# Reading a Binder Interface on a Clostridium GGDEF Domain

The target is a GGDEF domain-containing protein from Clostridium. GGDEF domains are best known for making the bacterial signaling molecule cyclic di-GMP. The binder is a 73-residue miniprotein.

Target sequence: MAIMNNSPNSKPDIKIEKDNTTGIYNKNYIEALLNNRFPHMWLCTLMLIDIDDFKFINENHGKSEGDKVLREVSLILTDMVGELGTVARYEEDMFIIKLPLISKRAGFLFAEKLLNMIERAPIYLKGEKQYITVSIGICTFLKDENRFLTLNQWIKATENALLKAKAHGKNMIVQL

Starting binder sequence: MSEELRTVTLSPDPEKIAAAFLGGFDIVIFPVPTDDPEEISRTVQRIIETLEKNDIPFVLKPNENGEFTIREL

Here is the predicted structure of the unmutated complex.
Amino acid sequence: MAIMNNSPNSKPDIKIEKDNTTGIYNKNYIEALLNNRFPHMWLCTLMLIDIDDFKFINENHGKSEGDKVLREVSLILTDMVGELGTVARYEEDMFIIKLPLISKRAGFLFAEKLLNMIERAPIYLKGEKQYITVSIGICTFLKDENRFLTLNQWIKATENALLKAKAHGKNMIVQL
Amino acid sequence: MSEELRTVTLSPDPEKIAAAFLGGFDIVIFPVPTDDPEEISRTVQRIIETLEKNDIPFVLKPNENGEFTIREL
């Protein structure tokens, strides 16, 4: 069953849990999924996506409009990812994407498409056109590469990639 | 014409599969003719490792018929 555990279409017997604001999977679900799949994983690209300056969006437009931004970004992510993987809300302004059987280079190209799509998509906040950006951290797990012996090491490396993107000016991708 | 995808079926040989992508094929299909789950895993992993070493942008899909499809993006 290692083949099925690597397929984006297989659905393990894990309790479905959703984020109330966006309607996509929540952190508990994606962490359970990753724990279930990691022991049998051949290749998987993980992305962490952070909305740039989300705190200022809430301060300038209020929480209701901030929630609208979260919903708009989540729609773009789920539309782009489709059947290739799983999208979840990981933290307040952060999303996570699991892309099984997608190479390091393909993952980077996909992240470029996401970054560009979000930057160019107008979002209307209280009737005013706004443009937002995201920062993206990417790490690809490859079995027997020995870079990530545990799931936590892989997630932490992806978090570090995201922090680097934010530190280097935001609105960019860092792949480690 | 620009939408035409070049497809080839090859043995599960990592170097031949990589050479096909470097030579301009878009899709490689390969069987893994064994029922042993560990041998399937080892065979697929060697192919993945070789393609990663060559920085090939790909998606791997297991087919319903015991074959695997790799598409270069």
């Amino acid at each position: 069953m290692a083949i099925m555990n690597n397929s984006p279409n297989s659905k393990p017997d894990i309790k479905i849990e959703k984020d109330n604001t966006t309607g996509i999977y929540n952190k508990n679900y994606i962490e359970a999924l990753l724990n279930n799949r990691f022991p049998h994983m051949w290749l998987c690209t993980l992305m962490l996506i952070d909305i740039d300056d989300f705190k200022f969006i809430n301060e300038n437009h209020g929480k209701s409009e901030g929630d609208k931004v979260l919903r708009e970004v989540s729609l773009i992510l789920t539309d782009m990812v489709g059947e290739l993987g799983t999208v979840a809300r990981y933290e307040e302004d952060m999303f996570i994407i699991k892309l099984p059987l997608i190479s390091k280079r393909a993952g980077f190209l996909f992240a470029e498409k996401l970054l560009n799509m979000i930057e160019r998509a107008p979002i209307y906040l209280k009737g005013e056109k706004q443009y937002i950006t995201v920062s993206i951290g990417i790490c690809t797990f490859l079995k027997d590469e020995n870079r990530f012996l545990t799931l936590n090491q892989w997630i932490k490396a992806t978090e570090n990639a995201l922090l680097k993107a934010k530190a280097h000016g935001k609105n960019m991708i860092v792949q480690l | 014409m620009s939408e035409e995808l070049r497809t080839v079926t090859l043995s599960p040989d990592p170097e031949k599969i990589a050479a096909a992508f470097l030579g301009g094929f878009d899709i490689v299909i390969f069987p893994v003719p064994t029922d042993d789950p560990e041998e399937i895993s080892r065979t697929v992993q060697r192919i993945i490792e070789t393609l990663e070493k060559n920085d090939i942008p790909f998606v791997l899909k297991p087919n319903e018929n015991g074959e695997f499809t790799i598409r270069e993006l």

Every structure and every effect on binding described here is computed from models, and none has been tested in the lab.

The modelled site has a greasy side, made of the target's Ile3, Trp42, Leu43, Leu101 and Leu142, and a helix running from Lys104 through Leu109 to Lys113. The target loop Leu101-Ile102-Ser103 lies between them. The binder covers this surface with its helix 2, strands 3 and 4, the loop before strand 3, and its C-terminal end. Each step tests one substitution against the reference, meaning the best design so far.

## The loop before strand 3 and the C-terminal end

Problem: Classify the effect of p.Pro57Gln on interface affinity: enhancing, neutral, or detrimental?

Solution: Detrimental, by a large predicted margin, so the reference stays as it was. Binder Pro57 sits in the loop just before strand 3 and rests against the target's Arg105, Ala106 and Leu109. Gln57 has no reliable modelled position, so its contacts can't be read. A likely reason is that a polar side chain is a poor replacement for a nonpolar one beside Ala106 and Leu109.

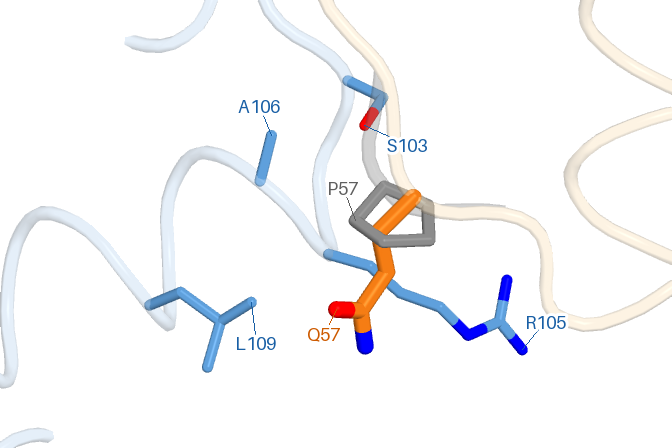
Close-up of p.Pro57Gln, with the old side chain in gray, the new one in orange, and target residues Ser103, Arg105, Ala106 and Leu109 in blue. Throughout, dashed lines are the polar contacts of just the one model drawn; a bond that most other predictions lack is treated as absent in the text.

Problem: What does p.Leu73Phe do to the binder's affinity for the target?

Solution: It is predicted to raise it, and the variant becomes the new reference. Residue 73 is the binder's last. As leucine it touches only the target's Ala106; as phenylalanine it also reaches Leu109 and Phe110. The larger aromatic ring probably helps by covering more of this nonpolar helix face.

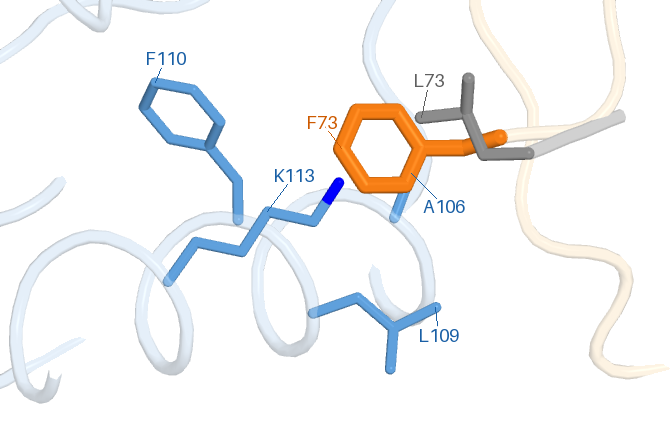
Close-up of p.Leu73Phe beside target residues Ala106, Leu109, Phe110 and Lys113.

## Strand 3 against the Leu101-Ser103 loop

Problem: Does p.Phe58Leu weaken or strengthen binding to the target?

Solution: It weakens binding severely, according to the prediction, and the reference is kept. Binder Phe58, in strand 3, packs against the target's Leu43 and Ser103, while its backbone hydrogen-bonds with Ser103. Leu58 keeps the backbone bonds and the Ser103 contact but loses Leu43. Helix 2 changes too: Ile40 loses Ile3, Ser41 trades its hydrogen bond to Trp42 for one to Asp144, and Gln45 leaves Trp42 for Leu142 and the backbone of Asp144. Leucine, smaller and without a ring, probably fills this spot less well.

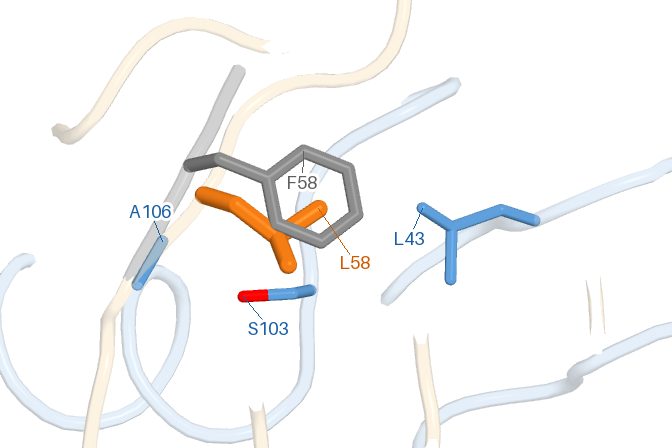
Close-up of p.Phe58Leu with target residues Leu43, Ser103 and Ala106.

Problem: Does p.Leu60Lys give this binder better affinity for the target than the reference has?

Solution: No, much poorer affinity is expected, and the substitution is dropped. Binder Leu60, further along strand 3, packs on the target's Leu101 and pairs with it through backbone hydrogen bonding. The model can't place Lys60 with confidence. The likely trouble is a positive charge where a nonpolar side chain had met a leucine.

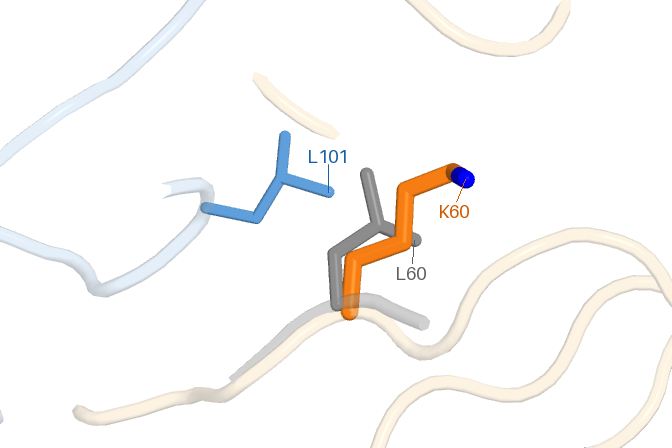
Close-up of p.Leu60Lys beside target residue Leu101.

Problem: Assuming the p.Phe58Thr variant were built, would it beat the reference at binding the target?

Solution: Probably not; it is predicted to fall far short, and Phe58 remains. The phenylalanine's packing on Leu43 and Ser103 is what is at stake, and the model gives no dependable picture of what Thr58 does instead. Threonine is small and partly polar, so it probably can't replace the ring's nonpolar surface.

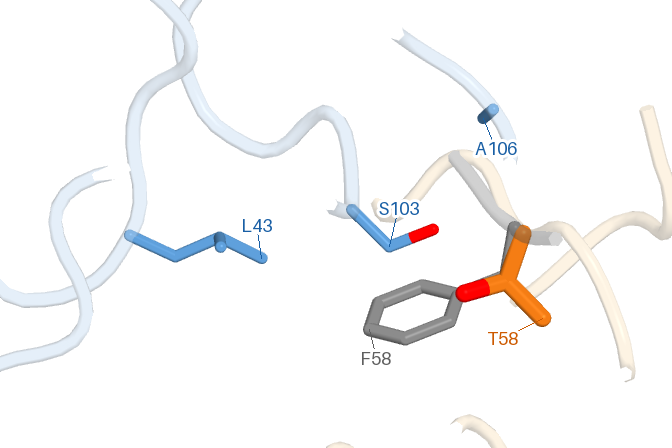
Close-up of p.Phe58Thr with target residues Leu43, Ser103 and Ala106.

Problem: How would you classify p.Leu60Asp for interface affinity: enhancing, neutral, or detrimental?

Solution: Detrimental, with a large predicted loss; the reference is unchanged. Leu60's partner is again the target's Leu101, and the placement of Asp60 is too uncertain to interpret. A negative charge is probably as unwelcome beside this leucine as a positive one.

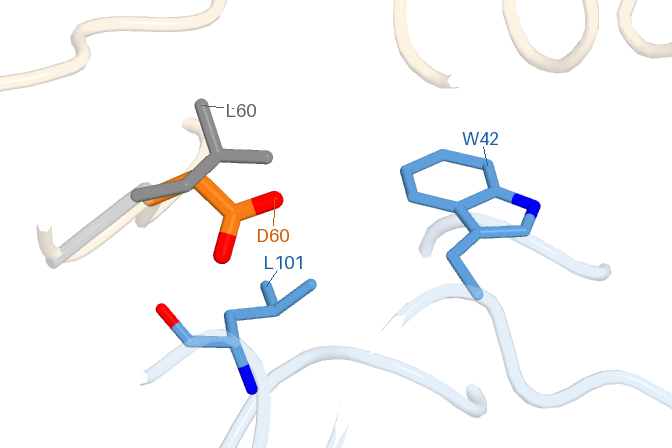
Close-up of p.Leu60Asp, with the variant laid onto the earlier design's pose, near target residues Trp42 and Leu101.

Problem: What happens to the binder's affinity for the target with p.Leu60Ile?

Solution: The prediction is a large drop, so leucine stays. Ile60 still packs on Leu101 and keeps the backbone pairing. The one recorded loss is next door, where binder Pro62 no longer touches Leu101. Leucine and isoleucine are equally greasy and the same size, so the difference may lie in side-chain shape, but the contacts don't account for so large a fall.

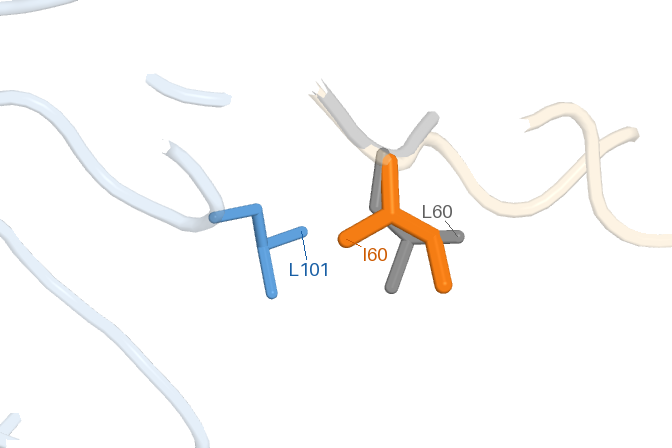
Close-up of p.Leu60Ile beside target residue Leu101.

Problem: Does p.Pro62Tyr weaken or strengthen binding to the target?

Solution: It weakens it, in the model's estimate, and the reference carries on unchanged. Binder Pro62, near the end of strand 3, touches both Ile3 and Leu101 on the target. Tyr62 keeps Ile3 but loses Leu101. The bulkier side chain probably doesn't fit between the two as the compact proline does.

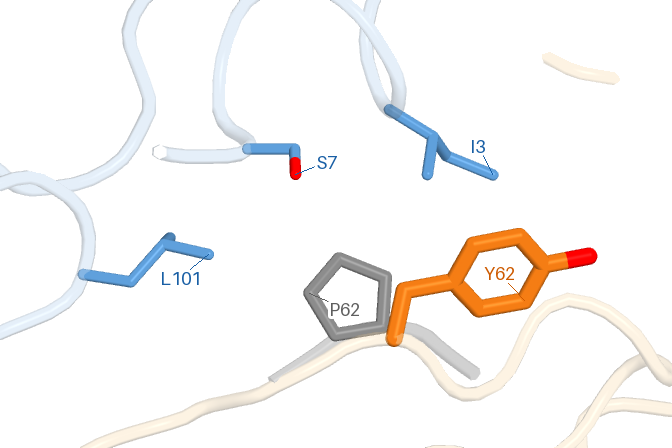
Close-up of p.Pro62Tyr with target residues Ile3, Ser7 and Leu101.

Problem: Is the binder's affinity for the target better with p.Phe58Met than in the reference?

Solution: No, it is predicted to be far poorer, and Phe58 is retained. Methionine is nonpolar, like the phenylalanine that packs on Leu43 and Ser103, yet its modelled position isn't trustworthy. Since grease alone doesn't rescue this position, the flat aromatic ring itself probably matters.

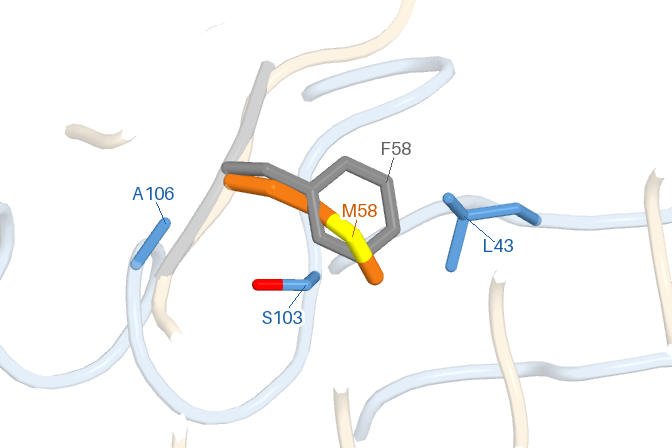
Close-up of p.Phe58Met with target residues Leu43, Ser103 and Ala106.

Problem: If the p.Phe58Asn variant were made, would it outdo the reference at binding the target?

Solution: Probably not; a large shortfall is predicted, and the substitution isn't kept. Asn58 replaces the ring facing Leu43 and Ser103 with a small polar group, and no clear binding arrangement emerges. Polarity and lost size both plausibly count against it.

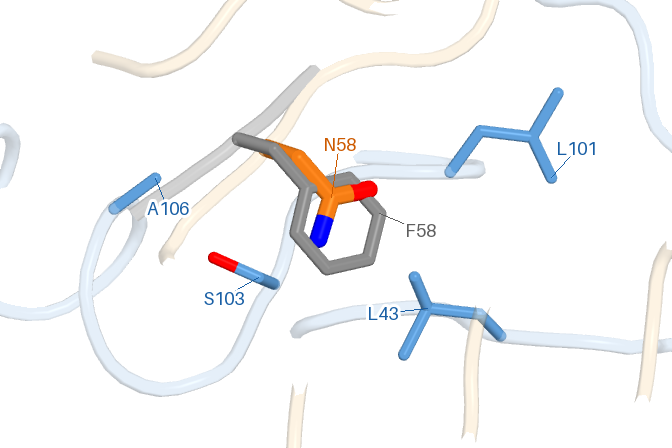
Close-up of p.Phe58Asn, with the variant laid onto the earlier design's pose, near target residues Leu43, Leu101, Ser103 and Ala106.

Problem: Is p.Leu60Gln enhancing, neutral, or detrimental for interface affinity?

Solution: Detrimental, and heavily so by prediction; the reference holds. Gln60 carries no charge, but its pose opposite Leu101 is still unresolved. Polarity by itself is probably enough to spoil this nonpolar contact.

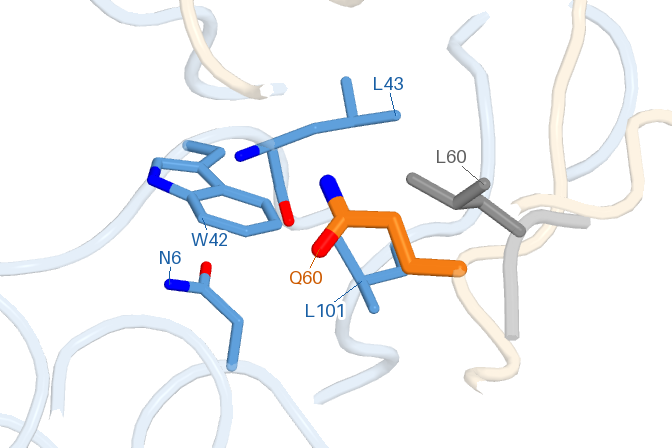
Close-up of p.Leu60Gln, with the variant laid onto the earlier design's pose, near target residues Asn6, Trp42, Leu43 and Leu101.

## Helix 2 and strand 4 around Trp42

Problem: What does p.Glu49Ser do to the binder's affinity for the target?

Solution: It is predicted to raise it, and this variant becomes the new reference. Binder Glu49, in helix 2, has no steady target contact in the previous reference, though in the starting model it sits near the target's Asp144, which is also negatively charged. Ser49 hydrogen-bonds to Asp144. Swapping a like charge for a small neutral hydrogen-bonding group probably explains the gain.

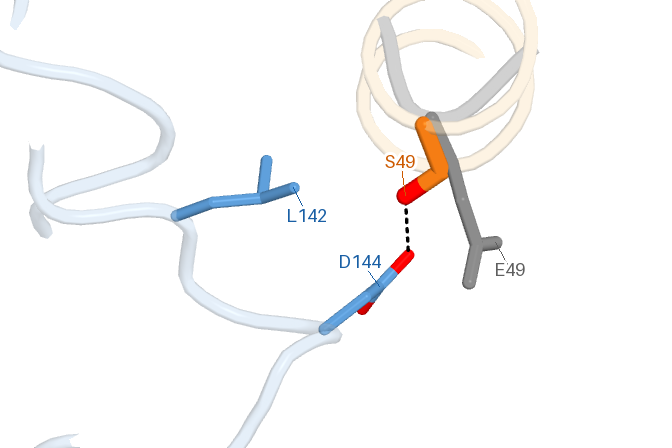
Close-up of p.Glu49Ser with target residues Leu142 and Asp144.

Problem: Does p.Phe68Val strengthen or weaken binding to the target?

Solution: It weakens it, according to the prediction, so Phe68 stays in the reference. This strand 4 residue of the binder packs on the target's Ile3 and Trp42. Val68 loses Trp42 and keeps only a marginal touch on Ile3. Valine is probably too small to cover both.

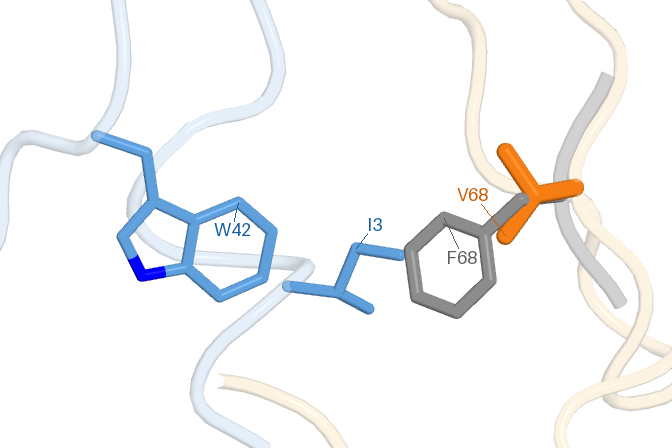
Close-up of p.Phe68Val with target residues Ile3 and Trp42.

Problem: Does p.Pro37Lys give the binder better affinity for the target than the reference has?

Solution: No, about equal affinity is predicted, and the reference stays in place. Residue 37 is in helix 2 but has no steady contact with the target, either as proline or as lysine. With nothing gained or lost at the interface, little change is what one would expect.

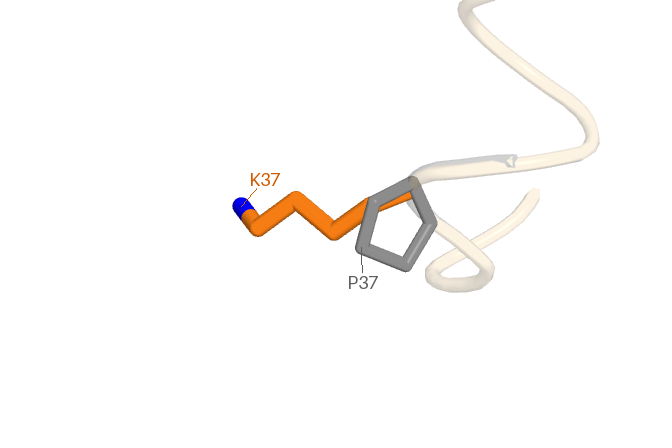
Close-up of p.Pro37Lys, where no target residue is close enough to be drawn.

Problem: Suppose the p.Ile48Trp variant were built; would it beat the reference at binding the target?

Solution: Probably not; it is predicted to fall far short, and Ile48 is kept. Binder Ile48, in helix 2, packs on the target's Trp42 and Leu43. Trp48 keeps Leu43 and gains Leu142 but loses Trp42. Nearby, Ser41 loses its hydrogen bond to Trp42, Gln45 its contact with Lys143, and Glu52 its packing on Ser103. The much larger side chain probably disturbs its neighbors more than its new contact repays.

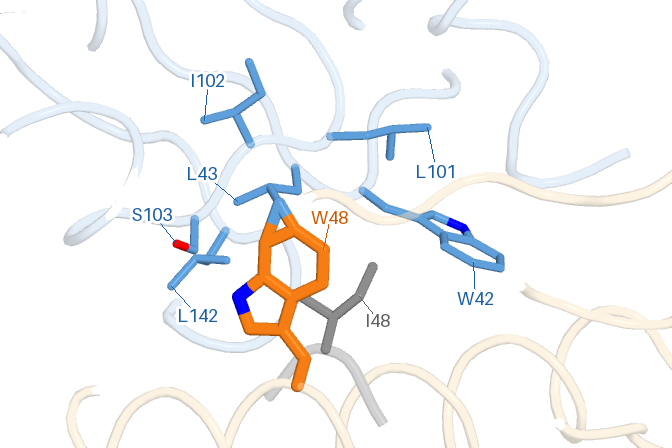
Close-up of p.Ile48Trp with target residues Trp42, Leu43, Leu101, Ile102, Ser103 and Leu142.

## The final design and what this target wants

The best design carries p.Leu73Phe and p.Glu49Ser, and is predicted to bind far better than the starting one.

Final binder sequence: MSEELRTVTLSPDPEKIAAAFLGGFDIVIFPVPTDDPEEISRTVQRIISTLEKNDIPFVLKPNENGEFTIREF

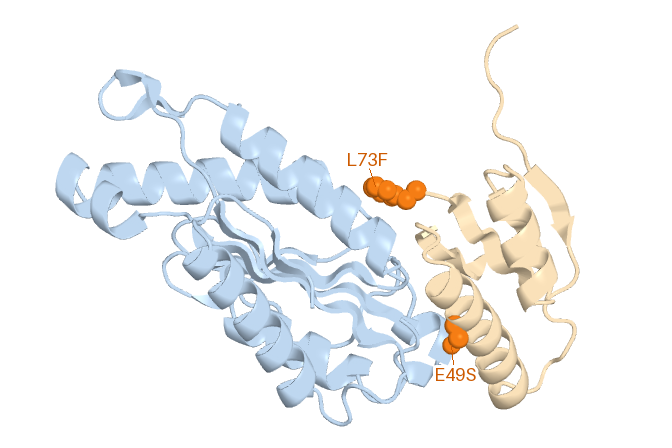
The whole final complex, with the target in pale blue, the binder in pale orange, and the side chains that differ from the start as orange spheres.

The predictions favor a nonpolar strand 3 whose backbone pairs with the target's Leu101 and Ser103. Position 58 wants phenylalanine: leucine, methionine, threonine and asparagine all fall far behind. Position 60 wants leucine, since charged and polar replacements fail and even isoleucine does, for reasons the contacts leave open.

Around that strand, compact prolines suit positions 57 and 62, though each was tested with only one alternative. Phenylalanine at 68 covers Ile3 and Trp42 better than valine, and isoleucine at 48 fits beside Trp42 and Leu43 where tryptophan does not. A large aromatic residue does pay off at position 73, against Ala106, Leu109 and Phe110.

Near Asp144, the predictions favor a small neutral hydrogen-bonding residue such as Ser49 over a negative charge. Position 37, away from the target, appears free to vary, at least to lysine. Above all, avoid putting polar or charged side chains against Leu101, and avoid assuming that a bigger side chain always helps.